# Side-chain edits in a minibinder against ribosomal protein bS18

The target was small ribosomal subunit protein bS18.

Target sequence: MARVNRKEFTAKLKAEEIDYKRLDVLSRFLTPIGKIEPARRTGASRTQQTRIVRAIKRARYLGLLPYTINDTR

Starting binder sequence: SRIRRRLLGLLNGSAEEVAAALESAIEEFKETVRTDPLKAEKARGAIDHLTKLIPKIRKSAAKGKFTAKSRSQFIVDALLAVHRAQ

Folding the sequences together gives this model.
Amino acid sequence: MARVNRKEFTAKLKAEEIDYKRLDVLSRFLTPIGKIEPARRTGASRTQQTRIVRAIKRARYLGLLPYTINDTR
Amino acid sequence: SRIRRRLLGLLNGSAEEVAAALESAIEEFKETVRTDPLKAEKARGAIDHLTKLIPKIRKSAAKGKFTAKSRSQFIVDALLAVHRAQ
């Protein structure tokens, strides 16, 4: 199954879809180690990025998404 | 937790895969009720919540309304119930 380009996904994203209960959406804005992707990489507008960060932080607080995983030797 | 990881892995899963994960979680909480008096009340709450959620998931799928949005919302609902009970 072909993947939707990350920037295309972001361009089509409605504001109401940027919600802490939409883990299917929010997970696309996290790196494998749980960092929030920068807007330049995802194509998020300034307004989108603010909403994404708030939703991810809320989901992390509620135990739904991980905080950043730090692998140190 | 194993329950949390299984549910998060099902964000693209079928309604029956999600329902099966909830049934498995319910069985784990039933074991908790039997073996851990300090957690028994919270575990019973989780069992009750998840038991009611399964028919809602199956009805949503039967009506053609089990979309990426509703699947995520069902999984989040389950995760919150699991989190409160662990």

All structures and binding outcomes described here were predicted by computation, and none was measured.

## Helices 1 and 4 against the target's loops

After Lys69Tyr + Leu79Tyr, the predicted affinity was far lower than that of the starting design, which served as the reference until a variant bettered it. On binder helix 4, Lys69 had rested against target Arg22, and Leu79 against target Leu64. With two tyrosines in their place, the binder could not be positioned reliably on the target, and the loss could not be assigned to either edit alone.

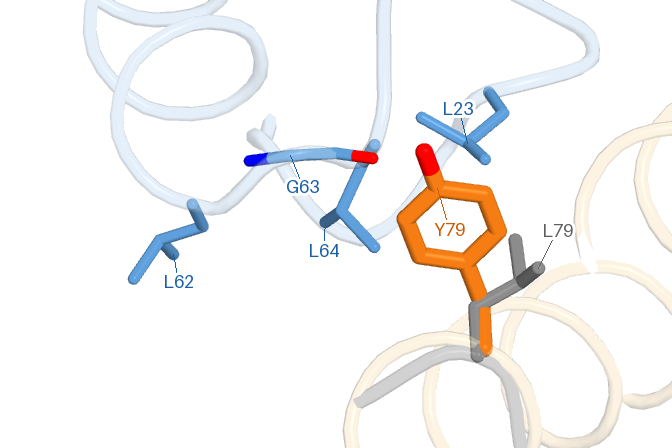
Leu79Tyr is laid onto the earlier design's pose, with the old side chain in gray, the new one in orange, and target Leu23, Leu62, Gly63 and Leu64 in blue. Dashes in these pictures mark polar contacts in a single prediction; only those that persist from model to model count as bonds in the text.

Ser72Ala was likely a major setback. Ser72, on binder helix 4, had hydrogen-bonded to the backbone of target Lys21 and Leu23 and lain against target Asp24. Alanine is nearly the same size but lacks the hydroxyl, and the variant had no dependable binding mode. This suggested that the hydroxyl anchored the helix to the target's backbone.

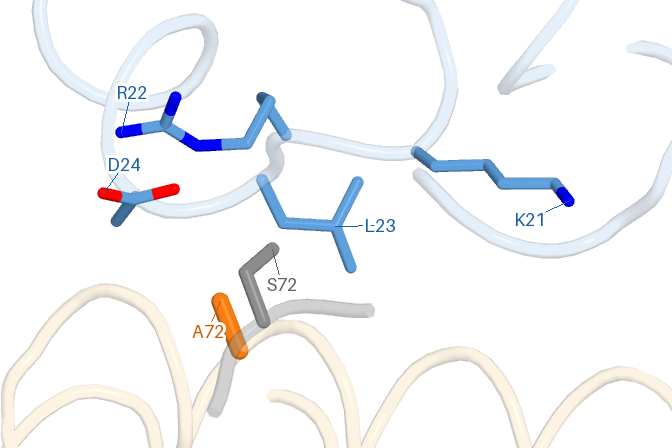
Ser72Ala is shown with target Lys21, Arg22, Leu23 and Asp24.

Put simply, Arg4His + Lys69Ile was predicted to make the binder stick much less tightly. Arg4, on binder helix 1, had formed a hydrogen bond to the backbone of target Gly63, while binder Lys69 met target Arg22. Both edits shortened a long, flexible side chain, but the resulting complex was too uncertain to show which mattered.

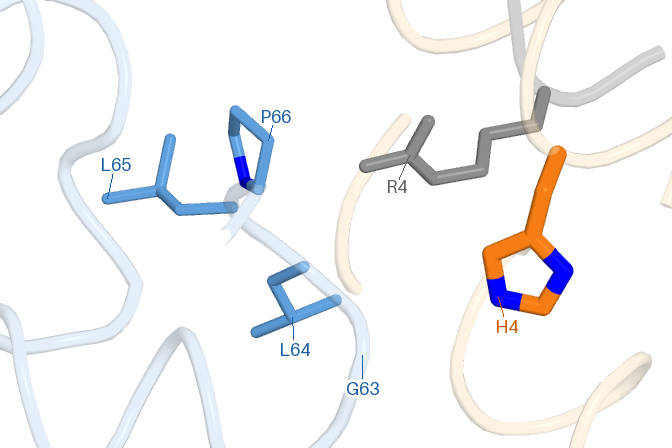
Arg4His is shown with target Gly63, Leu64, Leu65 and Pro66.

The Lys65Glu + Ala81Pro variant roughly kept its predicted affinity. Neither binder position, 65 in a loop or 81 in helix 4, engaged the target consistently before or after. That may explain why a charge reversal and a normally helix-disrupting proline were tolerated. The edits were not carried forward.

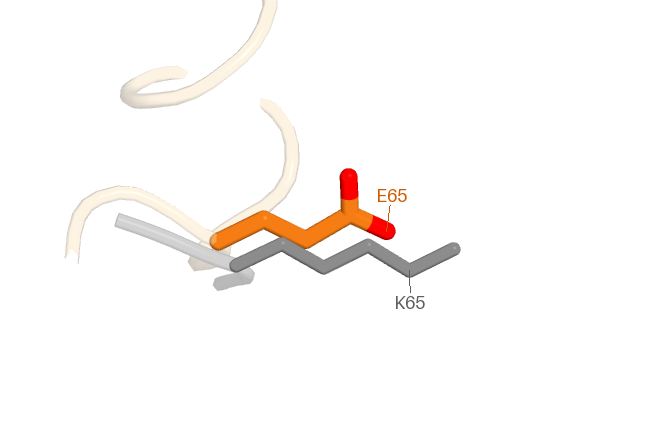
Lys65Glu is shown with no target residue near enough to draw.

After Val76Ile, the computed affinity was far lower. Val76, on binder helix 4, had nestled among target Lys21, Leu23 and Leu64, bridging two stretches of the target chain. Isoleucine adds only one carbon, so the site may have had little spare room, although the variant's placement was too doubtful to confirm a clash.

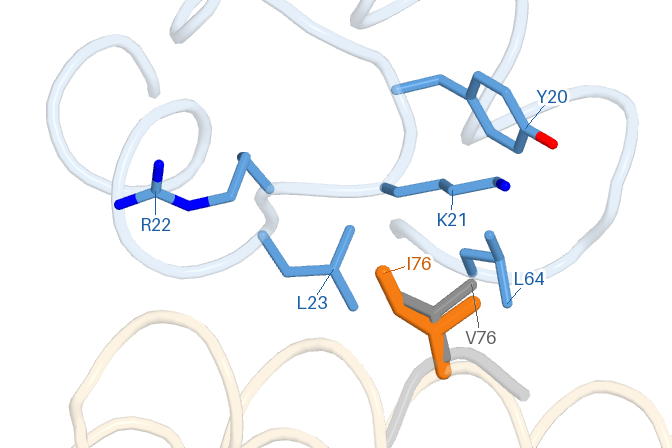
Val76Ile is shown with target Tyr20, Lys21, Arg22, Leu23 and Leu64.

Leu80His was likely a setback. Leu80, one turn further along binder helix 4, had only grazed target Leu62, yet histidine left the binding mode unresolved. A polar ring may have been a poor partner for that nonpolar side chain.

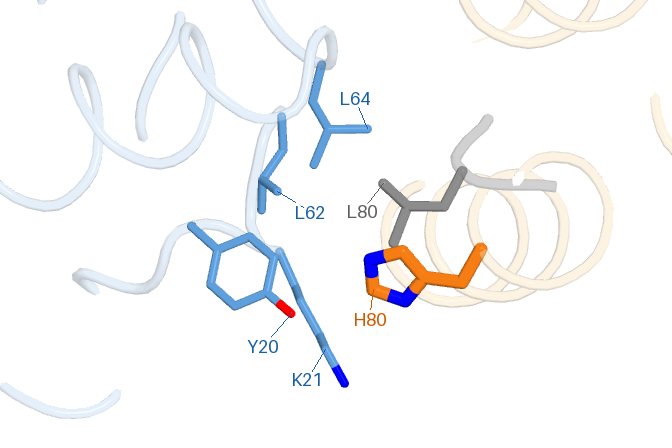
Leu80His is shown with target Tyr20, Lys21, Leu62 and Leu64.

Leu80Tyr was expected to make the binder stick less tightly. Again, no well-defined arrangement replaced the light contact with target Leu62. The two substitutions together suggested that leucine suited this position better than a rigid ring bearing polar atoms. The starting design remained the reference.

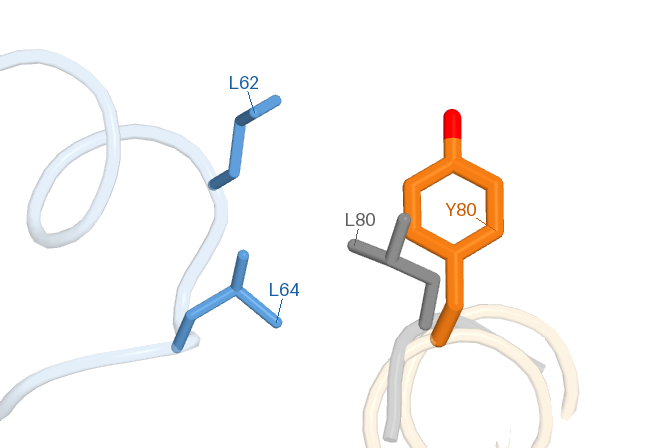
Leu80Tyr is shown with target Leu62 and Leu64.

## The rim of the interface and the supporting fold

The Ala21Val + Gln73Glu variant gained predicted affinity and became the reference. Binder position 21, in helix 2, made no lasting target contact with either side chain. On binder helix 4, Gln73 had brushed target Lys21, and Glu73 lightly met both that residue and target Arg22. A negative charge beside two basic residues could have helped, but the edits were not tested separately.

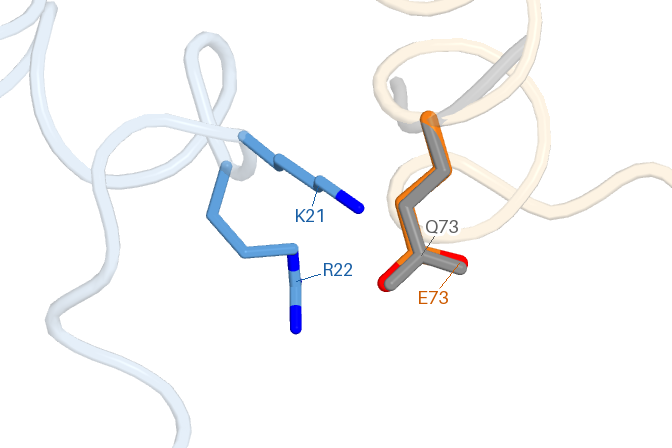
Gln73Glu is shown with target Lys21 and Arg22.

After Arg4Gln, the modelled affinity was higher, and the edit was carried forward. Glutamine preserved the hydrogen bond to the backbone of target Gly63. Elsewhere, binder Leu8 came to rest against target Leu65, and binder His83 against target Gly63. The shorter, neutral side chain may have let both helices settle closer to this loop of a positively charged target.

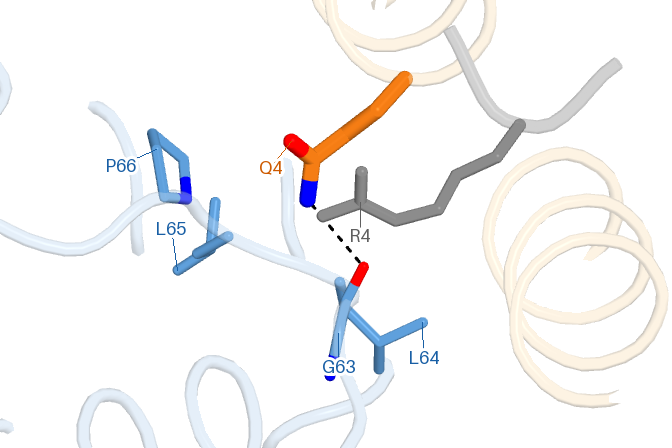
Arg4Gln is shown with target Gly63, Leu64, Leu65 and Pro66.

Gly13Ser was likely a step backward and was not retained. This binder loop position had no persistent target contact in either form, yet the variant lost the hydrogen bond from binder Gln4 and the new contacts of binder Leu8 and His83. Glycine allows backbone angles that other residues disfavor, so serine may have altered the loop and shifted the helices.

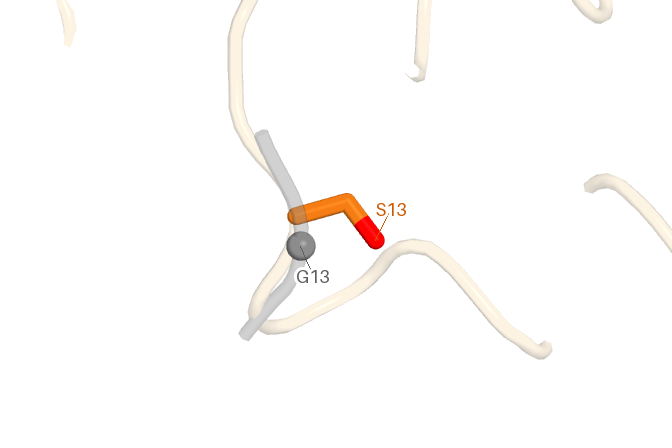
Gly13Ser is shown with no target residue close enough to appear.

## The central face of helix 4

Put simply, Val76Thr + Val82Leu made the modelled binder hold the target far less tightly. Binder Thr76 still met target Lys21 and Leu64 and added a hydrogen bond to the backbone of that lysine, but lost valine's contact with target Leu23. Binder position 82 had no stable target contact before or after. A hydroxyl in a largely nonpolar site was a plausible cause, although an indirect effect of Val82Leu could not be excluded.

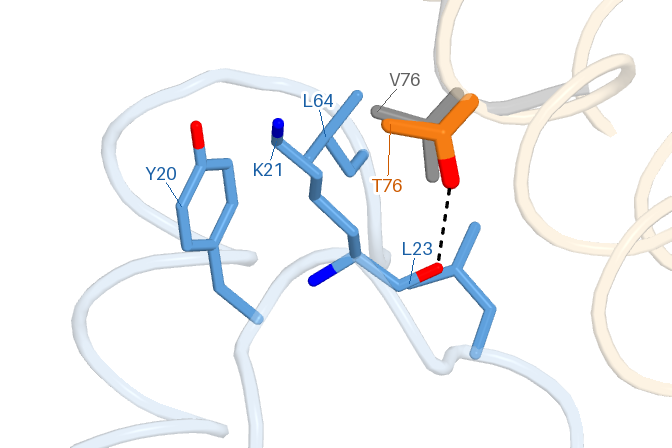
Val76Thr is shown with target Tyr20, Lys21, Leu23 and Leu64.

The Ser72Trp variant lost much of its predicted affinity. In the reference, binder Ser72 hydrogen-bonded to target Asp24 as well as to the backbone of target Lys21 and Leu23. Tryptophan yielded no trustworthy complex, probably because its large ring could neither fit so close to the backbone nor reproduce those bonds.

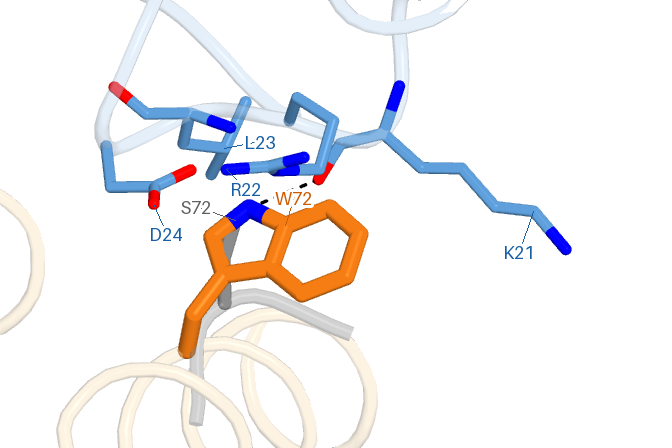
Ser72Trp is shown with target Lys21, Arg22, Leu23 and Asp24.

After Leu79Phe, the predicted affinity was higher, and this variant became the reference. Leucine had reached only target Leu64, whereas phenylalanine also covered target Gly63. Glycine leaves its backbone exposed, which may have offered a good surface for a flat ring.

The surrounding contacts shifted too. Binder Leu8 moved from target Leu65 to Leu64, binder Ala68 met target Asp24, and binder Glu73 leaned more firmly on target Arg22. The gain came even though binder Gln4 lost its hydrogen bond and binder Leu80 lost a contact with target Leu64.

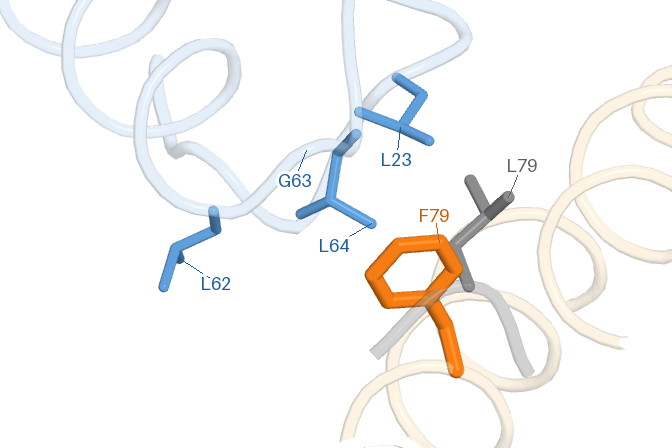
Leu79Phe is shown with target Leu23, Leu62, Gly63 and Leu64.

Phe79Arg was likely a severe setback. Arginine hydrogen-bonded to the backbone of target Gly63 and Leu64 and still lay against the latter, but the ring's cover over the glycine was gone, and binder Leu8 parted from target Leu64. The new bonds apparently did not repay the lost nonpolar contact and the cost of drawing a charge out of water.

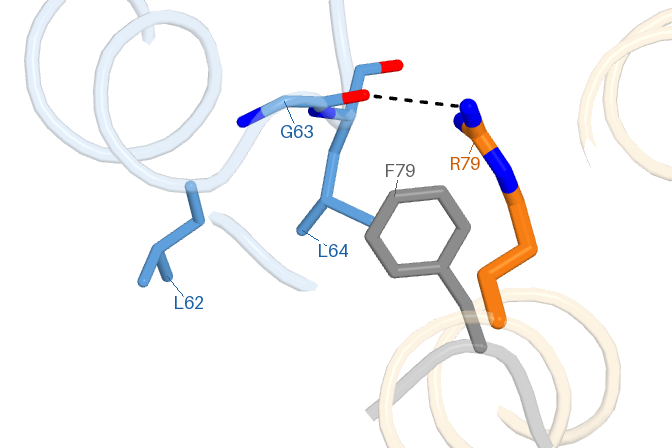
Phe79Arg is shown with target Leu62, Gly63 and Leu64.

## Contacts in and around the central face

Leu11Trp + Ser72Asn was predicted to loosen the binder's grip greatly. Leu11, in a binder loop, had contacted target Leu23, one of the two residues whose backbone bonded to binder Ser72. With both side chains enlarged, the binder found no convincing position. The result fitted the earlier losses at position 72, although the tryptophan could also have been responsible.

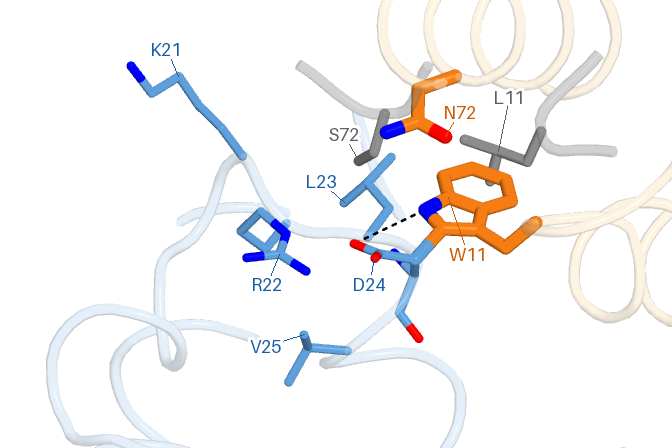
Leu11Trp + Ser72Asn is shown with target Lys21, Arg22, Leu23, Asp24 and Val25.

The Leu8Ile + Lys69Asp variant lost a great deal of computed affinity, and its contacts could not be established. Binder Leu8 had sat against target Leu64, and binder Lys69 against target Arg22. Isoleucine branches closer to the backbone than leucine, while aspartate offers a complementary charge but lacks lysine's reach. Every variant replacing Lys69 fared much worse, hinting that its long chain mattered, but each carried a second edit.

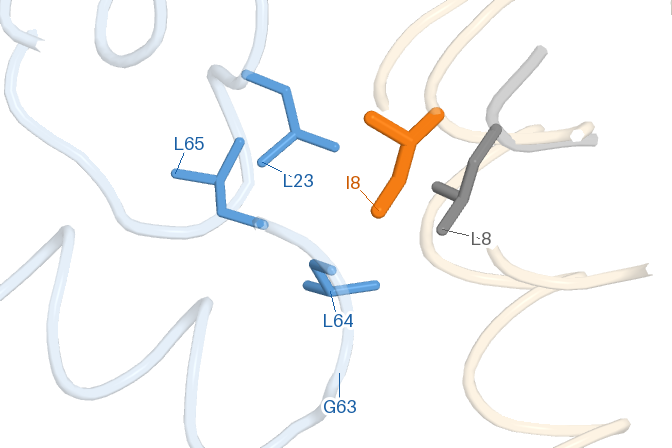
Leu8Ile is shown with target Leu23, Gly63, Leu64 and Leu65.

After Ala68Ile, the expected affinity was lower, and the reference was unchanged. Both side chains at this helix 4 position touched target Asp24, but with isoleucine present, binder Ser72 no longer did. The added bulk may have nudged the aspartate away from the serine one turn along the helix.

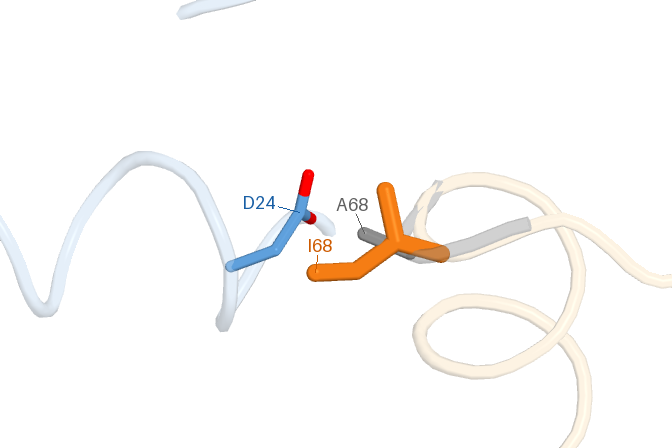
Ala68Ile is shown with target Asp24.

Put simply, Glu73Leu + His83Arg was predicted to make the binder stick more tightly, and both edits were kept. Binder Glu73 had lain against target Arg22, whereas Leu73 engaged both target Lys21 and Arg22, presumably along their hydrocarbon stems. Binder His83 no longer had a consistent contact in the reference, but the longer Arg83 reached target Leu62. Either edit, or both, could have supplied the gain.

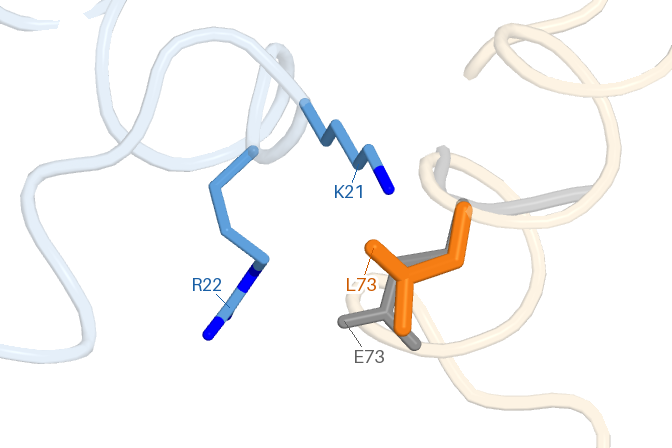
Glu73Leu is shown with target Lys21 and Arg22.

## The interface as a whole

This last variant was the best overall, with predicted binding far stronger than that of the starting design. Its net edits were Arg4Gln + Ala21Val + Gln73Leu + Leu79Phe + His83Arg, and its interface was modelled with confidence.

Final binder sequence: SRIQRRLLGLLNGSAEEVAAVLESAIEEFKETVRTDPLKAEKARGAIDHLTKLIPKIRKSAAKGKFTAKSRSLFIVDAFLAVRRAQ

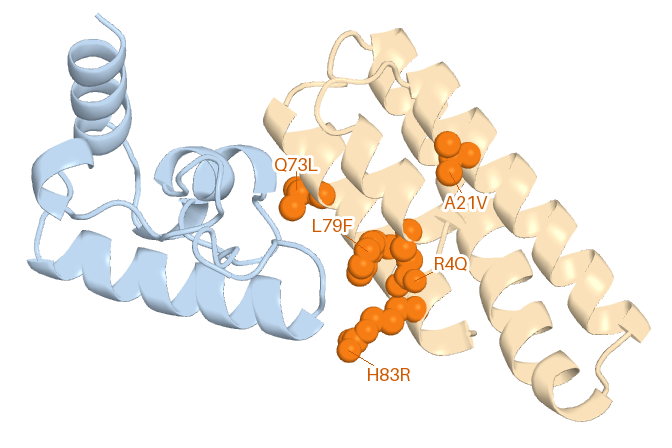
The whole final complex is shown with the target in pale blue, the binder in pale orange, and side chains that differ from the start as orange spheres.

The predictions favored a binder whose helix 4 spanned target Lys21 to Asp24 and Leu62 to Leu64. The clearest preferences in the binder were for a small hydroxyl at Ser72 to bond with the target's backbone, a compact nonpolar Val76 between the two segments, and an aromatic Phe79 over target Gly63 and Leu64. Single edits also favored a small Ala68, an aliphatic Leu80, glycine at loop position 13, and glutamine over arginine at position 4.

Support for the other contacts came from paired edits and was less certain. It favored binder Leu8 and Leu11 against target leucines, Leu73 along the target's basic side chains, Arg83 against target Leu62, and Lys69 beside target Arg22 despite their like charges.

The predictions argued against replacing binder Ser72, adding bulk at positions 68 or 76, placing a positive charge at 79, or introducing polar rings at 80. Variants that gained backbone hydrogen bonds at 76 or 79 while losing nonpolar contact fared much worse, so a close hydrophobic fit appeared to be the better choice at both positions.